User: The target is an AsnC family transcriptional regulator from Tateyamaria. Where does this 91-residue minibinder sit on it?

Target: MTTCVFIQIRCRPGSTYKVAEEIALREIHSELYSTSGDYDLLMKVYIPEGQDVGKYINDELLDIQGIERSLTTMTFKVF

Starting binder: GELVERVRDRDAGIVVEVRAKRRGDRVRTHTVLRQPGRPPIFVSRLIPPDDEAALDQIADYHIAQAPGAAEIIRRARRRLERIVREVAAAQ

Advisor: The site spans a target helix, including Tyr17, Ala20 and Glu21, a strand from Ser30 to Ser34, and nearby residues such as Glu27 and Asp40. The binder's fourth strand pairs with that strand through backbone hydrogen bonds. All structures and binding outcomes here are computer predictions, not measurements.

User: What happens on mutating the binder's proline 39 to lysine and phenylalanine 42 to tryptophan?

Advisor: Predicted affinity is far lower than for the starting design, our reference. Loop residue Lys39 gains a salt bridge to target Asp40. On the fourth strand, Trp42 reaches target Glu21 but loses packing against Thr16, Tyr17, Ser34 and Leu41, suggesting that the larger ring sits differently.

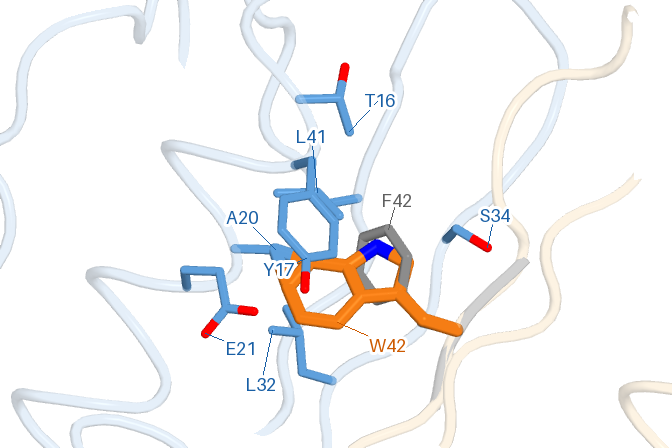
Phenylalanine 42 to tryptophan, with the old side chain gray, the new one orange, and target residues including Tyr17, Ala20 and Leu32 blue. Here and below, any dashes link polar atoms that lie close in one sampled model; some don't hold up in repeat predictions, and the text doesn't count them.

User: And valine 32 to methionine, phenylalanine 42 to tyrosine and arginine 45 to lysine?

Advisor: This variant scores below the reference. Met32 keeps the contact with target Tyr17, but Tyr42 loses packing against target Thr16, Ser34 and Leu41, and Lys45 lacks arginine's salt bridge to target Glu31. Either loss could matter.

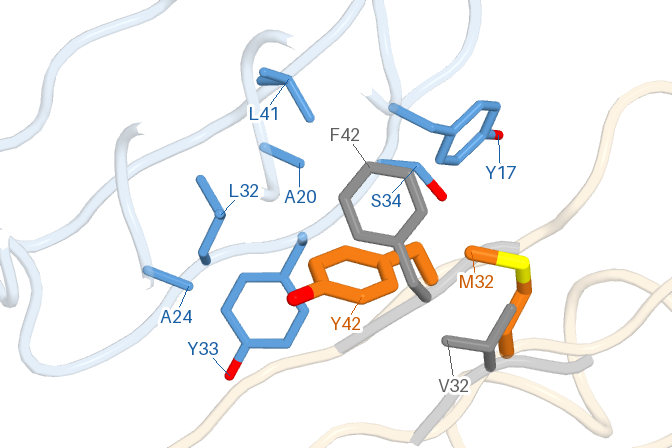
Phenylalanine 42 to tyrosine and valine 32 to methionine, near target Tyr17, Ala20 and Leu32.

User: What about arginine 23 to lysine, isoleucine 41 to leucine and arginine 45 to threonine?

Advisor: The predicted effect is strongly negative, and no reliable bound arrangement emerges. In the reference, the two arginines form salt bridges with target Glu27 and Glu31, which shorter side chains may struggle to reach.

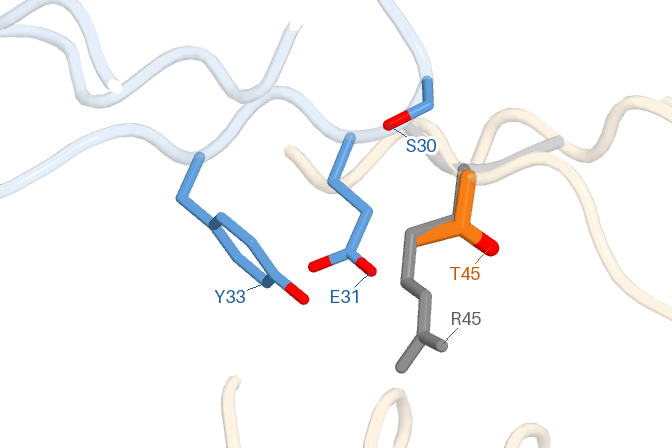
Arginine 45 to threonine, beside target Ser30, Glu31 and Tyr33.

User: Isoleucine 41 to valine with phenylalanine 42 to tryptophan?

Advisor: It scores far below the reference. The original Ile41 only grazes target Ser34, while Phe42 nestles between the target's helix and strand. The variant's placement is too uncertain to say what replaces those contacts.

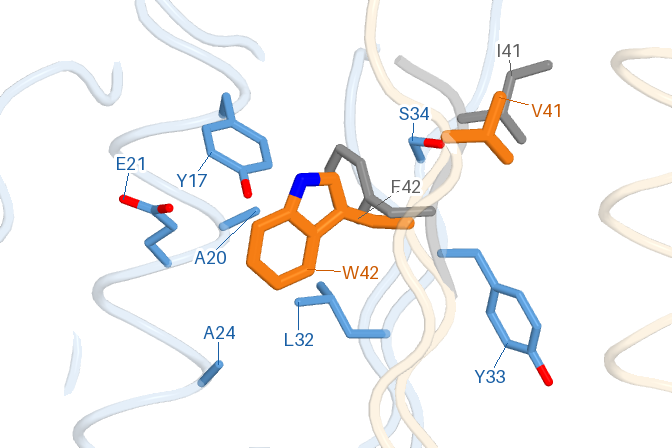
Phenylalanine 42 to tryptophan and isoleucine 41 to valine, near target Tyr17, Leu32 and Ser34.

User: How do arginine 23 to leucine and proline 40 to aspartate fare?

Advisor: Predicted affinity is much lower. Leu23, on the second strand, still touches target Glu27 but cannot pair with its charge. Binder Arg28 also loses a hydrogen bond to target His29. Asp40, like the proline, hardly meets target Ser34.

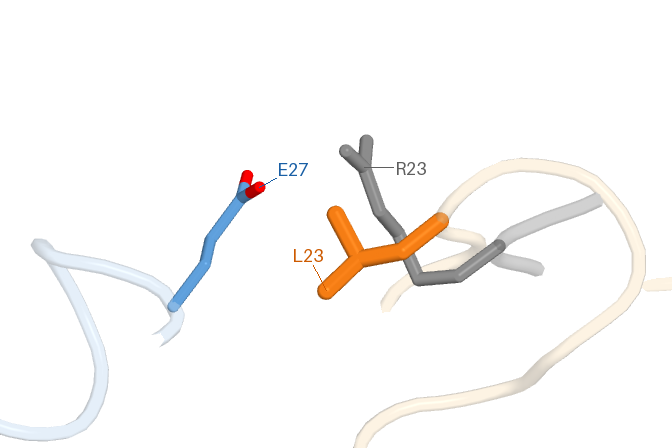
Arginine 23 to leucine, beside target Glu27.

User: What of valine 32 to tyrosine, valine 43 to isoleucine and arginine 45 to tyrosine?

Advisor: This scores far below the reference, with no dependable docking. The valines originally rest against target Tyr17 and Tyr33, where extra bulk may crowd the interface. Tyrosine also cannot replace arginine's salt bridge to target Glu31.

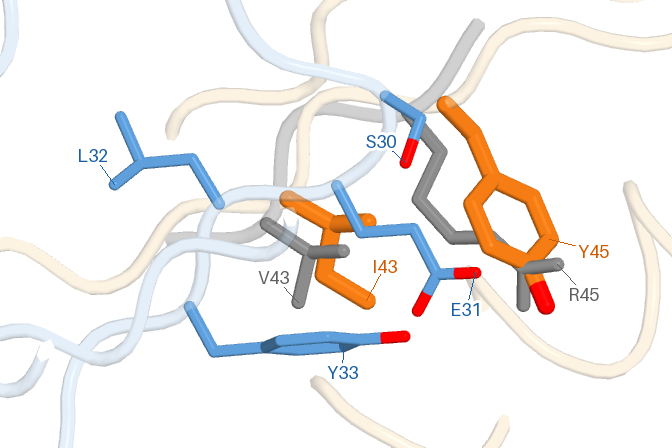
Arginine 45 to tyrosine and valine 43 to isoleucine, near target Glu31 and Tyr33.

User: And proline 39 to lysine, phenylalanine 42 to tryptophan and glutamine 65 to methionine?

Advisor: Predicted affinity is higher, and all three mutations enter the reference. Met65, on the binder's first helix, lies against target Ser34 and Thr35, where glutamine has no lasting contact. Lys39 pairs with target Asp40 and hydrogen-bonds to the Thr35 backbone, while Trp42 covers target Tyr17, Ala20, Glu21, Ala24 and Leu32. Only Met65 separates this from the first variant, so it makes the difference in this combination, perhaps because its flexible, nonpolar side chain helps seat the other two.

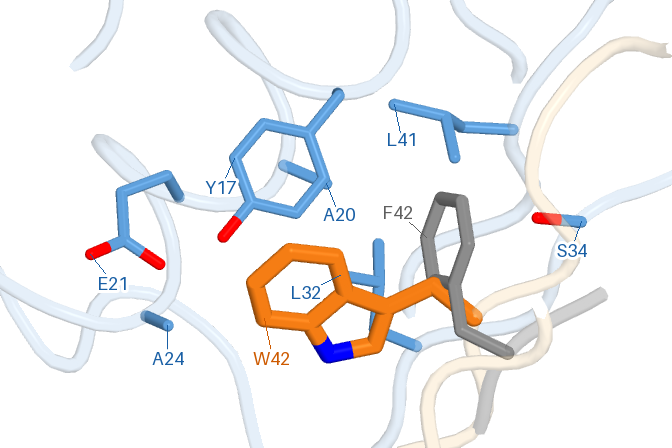
Phenylalanine 42 to tryptophan, among target Tyr17, Ala20, Glu21 and Ala24.

User: What about tryptophan 42 to phenylalanine, serine 44 to leucine and tyrosine 61 to arginine?

Advisor: The variant scores far below the new reference and cannot be placed reliably. Leucine lacks the hydroxyl that Ser44 offers target His29, and arginine removes the ring resting on target Tyr33. Either could add to the effect of shrinking Trp42.

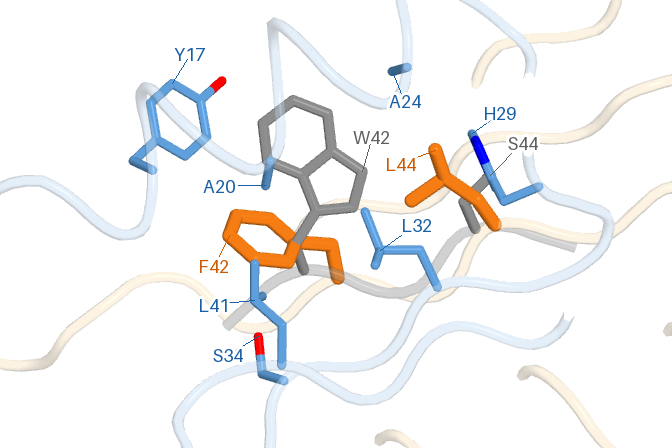
Tryptophan 42 to phenylalanine and serine 44 to leucine, near target Tyr17, His29 and Leu32.

User: Arginine 19 to tyrosine, arginine 34 to tyrosine and isoleucine 41 to serine?

Advisor: The predicted effect is large and negative. Neither tyrosine holds a target contact, so Arg19's salt bridge to target Glu21 disappears, along with both arginines' contacts with target Tyr17. Small, polar Ser41 only brushes target Ser34, where isoleucine packs in the reference.

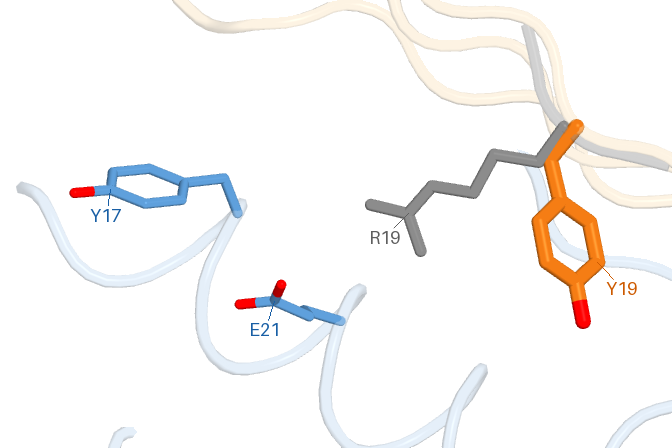
Arginine 19 to tyrosine, with target Tyr17 and Glu21.

User: How about arginine 28 to histidine, serine 44 to methionine and leucine 46 to isoleucine?

Advisor: Predicted affinity is far lower. Met44 adds packing against target Ala20, Ala24 and Leu32, and Ile46 makes a backbone hydrogen bond with target Ser30. However, the hydrogen bonds from Arg28 and Ser44 to target His29 vanish, as do binder Arg19's polar contacts. Added nonpolar contact apparently fails to compensate.

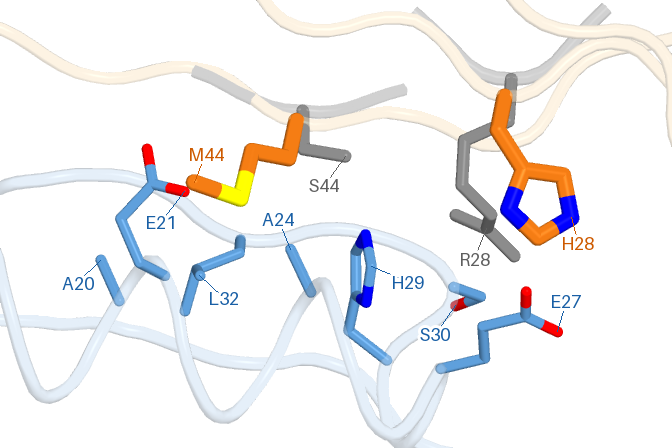
Serine 44 to methionine and arginine 28 to histidine, near target Ala24, Glu27 and His29.

User: And proline 40 to glutamate with tyrosine 61 to histidine?

Advisor: That pair scores far below the reference. His61 preserves tyrosine's contacts with target Tyr33 and Ser34. Glu40 still touches target Tyr17 but loses the backbone hydrogen bond to Ser34, so proline's rigidity may help shape this binder loop.

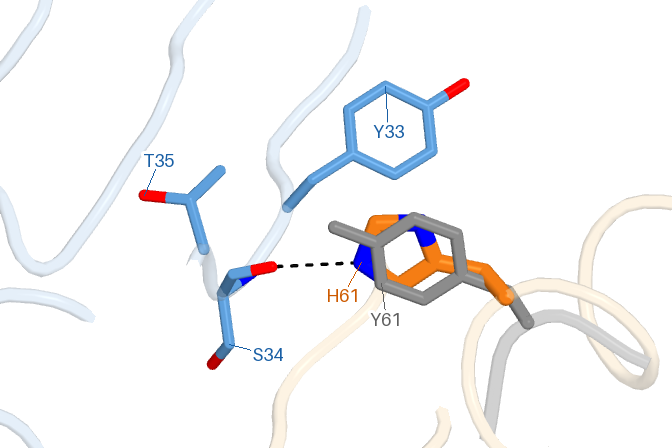
Tyrosine 61 to histidine, beside target Tyr33, Ser34 and Thr35.

User: What do histidine 30 to asparagine and proline 48 to arginine do?

Advisor: The predicted effect is positive, and both join the reference. Asn30, on the third strand, has less contact with target Ala24 than histidine does, and loop position 48 makes no steady target contact either way. The contacts do not explain the gain.

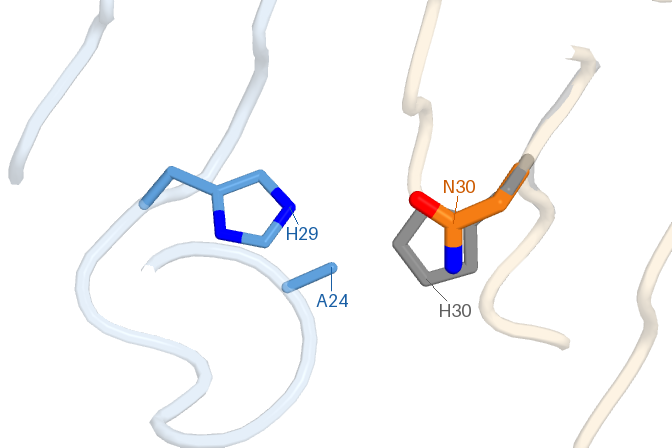
Histidine 30 to asparagine, near target Ala24 and His29.

User: Tryptophan 42 to phenylalanine, tyrosine 61 to histidine and isoleucine 63 to arginine?

Advisor: Predicted affinity is lower. Phe42 trades contact with target Glu21 for Leu32, and binder Arg19 loses its salt bridge to Glu21. His61 keeps the old contacts and position 63 stays off the interface, so the losses around that glutamate are a plausible cause.

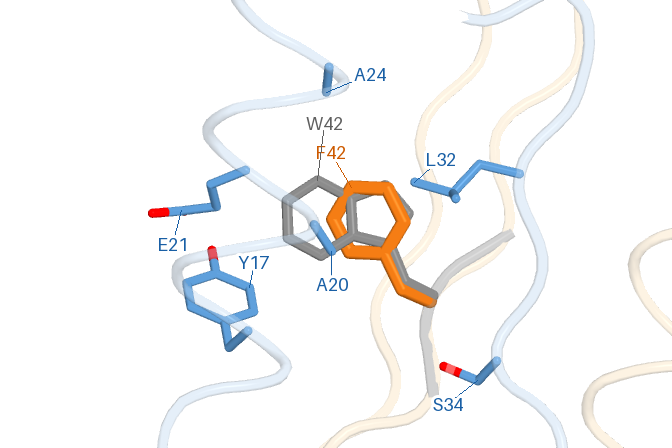
Tryptophan 42 to phenylalanine, among target Tyr17, Glu21 and Leu32.

User: What about arginine 19 to glutamine, asparagine 30 to arginine and arginine 45 to leucine?

Advisor: This variant scores far below the reference. Neutral, shorter Gln19 loses the bonds to target Tyr17 and Glu21, and Arg30 scarcely reaches that glutamate. Leu45 retains packing against target Glu31 and Tyr33, which points toward position 19 without isolating it.

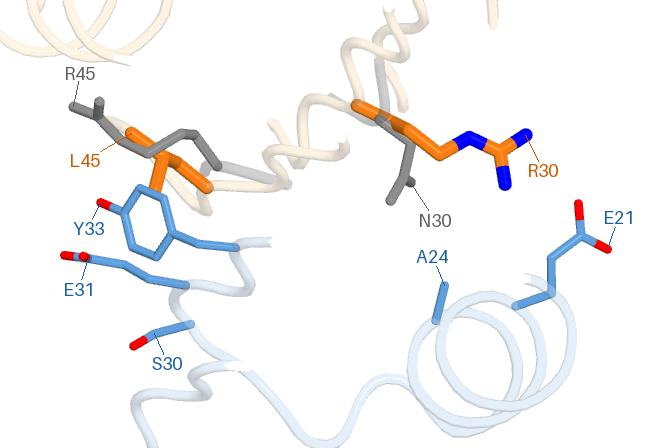
Arginine 45 to leucine and asparagine 30 to arginine, near target Glu21, Glu31 and Tyr33.

User: And glutamine 35 to arginine, isoleucine 41 to valine and tyrosine 61 to histidine?

Advisor: It scores above the reference and replaces it. Val41 still lies against target Ser34, and His61, like tyrosine, offers a ring to target Tyr33 and a hydrogen bond to the Ser34 backbone. Loop position 35 has no persistent target contact before or after. These unchanged contacts leave the gain unexplained.

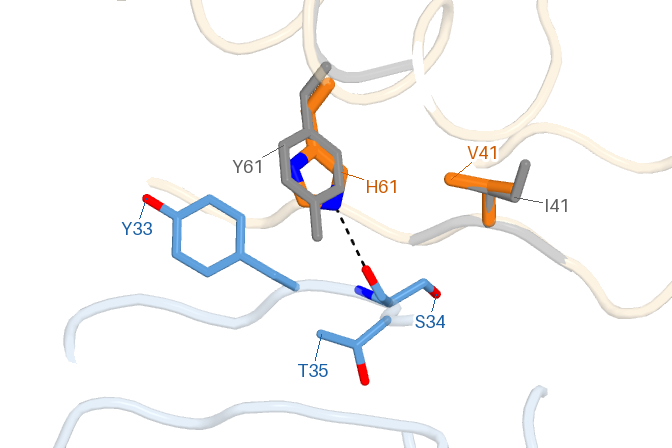
Tyrosine 61 to histidine and isoleucine 41 to valine, beside target Tyr33, Ser34 and Thr35.

User: How do tryptophan 42 to phenylalanine and glutamate 71 to proline fare?

Advisor: The predicted effect is negative. Phe42 gains target Leu32 but gives up Glu21 and Ala24, and binder Arg19 again loses its salt bridge. Pro71 is off the interface, though proline could disturb the binder's second helix.

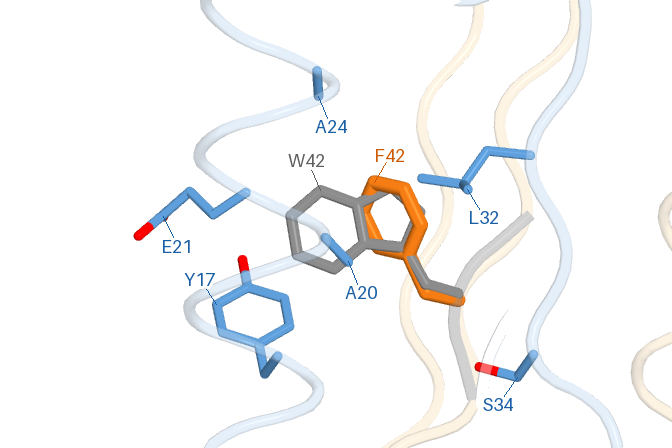
Tryptophan 42 to phenylalanine, with target Glu21, Ala24 and Leu32.

User: Which design is best overall?

Advisor: The current reference, whose predicted affinity is far higher than the start's. It carries Asn30, Arg35, Lys39, Val41, Trp42, Arg48, His61 and Met65.

Final binder: GELVERVRDRDAGIVVEVRAKRRGDRVRTNTVLRRPGRKPVWVSRLIRPDDEAALDQIADHHIAMAPGAAEIIRRARRRLERIVREVAAAQ

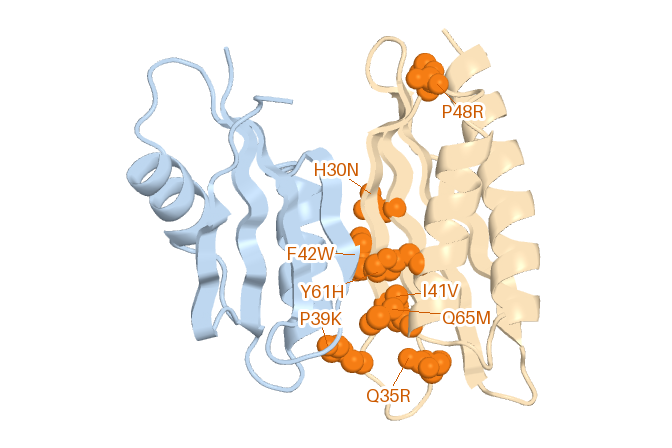
The final complex, with the target pale blue, the binder pale orange and the mutated side chains as orange spheres.

User: What does this target want from a binder?

Advisor: The predictions favor a strand whose positions 42 and 44 pair with the backbone of target Ser34 and Leu32. Binder Trp42 covers the target helix, but is favored only in designs that also have Lys39 reaching target Asp40 and Met65 against target Ser34 and Thr35. Compact nonpolar residues at binder positions 32, 41 and 43, and a hydrogen-bonding ring at 61, complete the packing.

Around that core, they favor binder Arg19 facing target Glu21, Arg23 and Arg28 facing target Glu27, a small polar Ser44 beside target His29, and a rigid Pro40. They disfavor variants that remove those arginines, replace that proline or enlarge positions 32 and 44, although these mutations come in groups and their individual costs remain uncertain.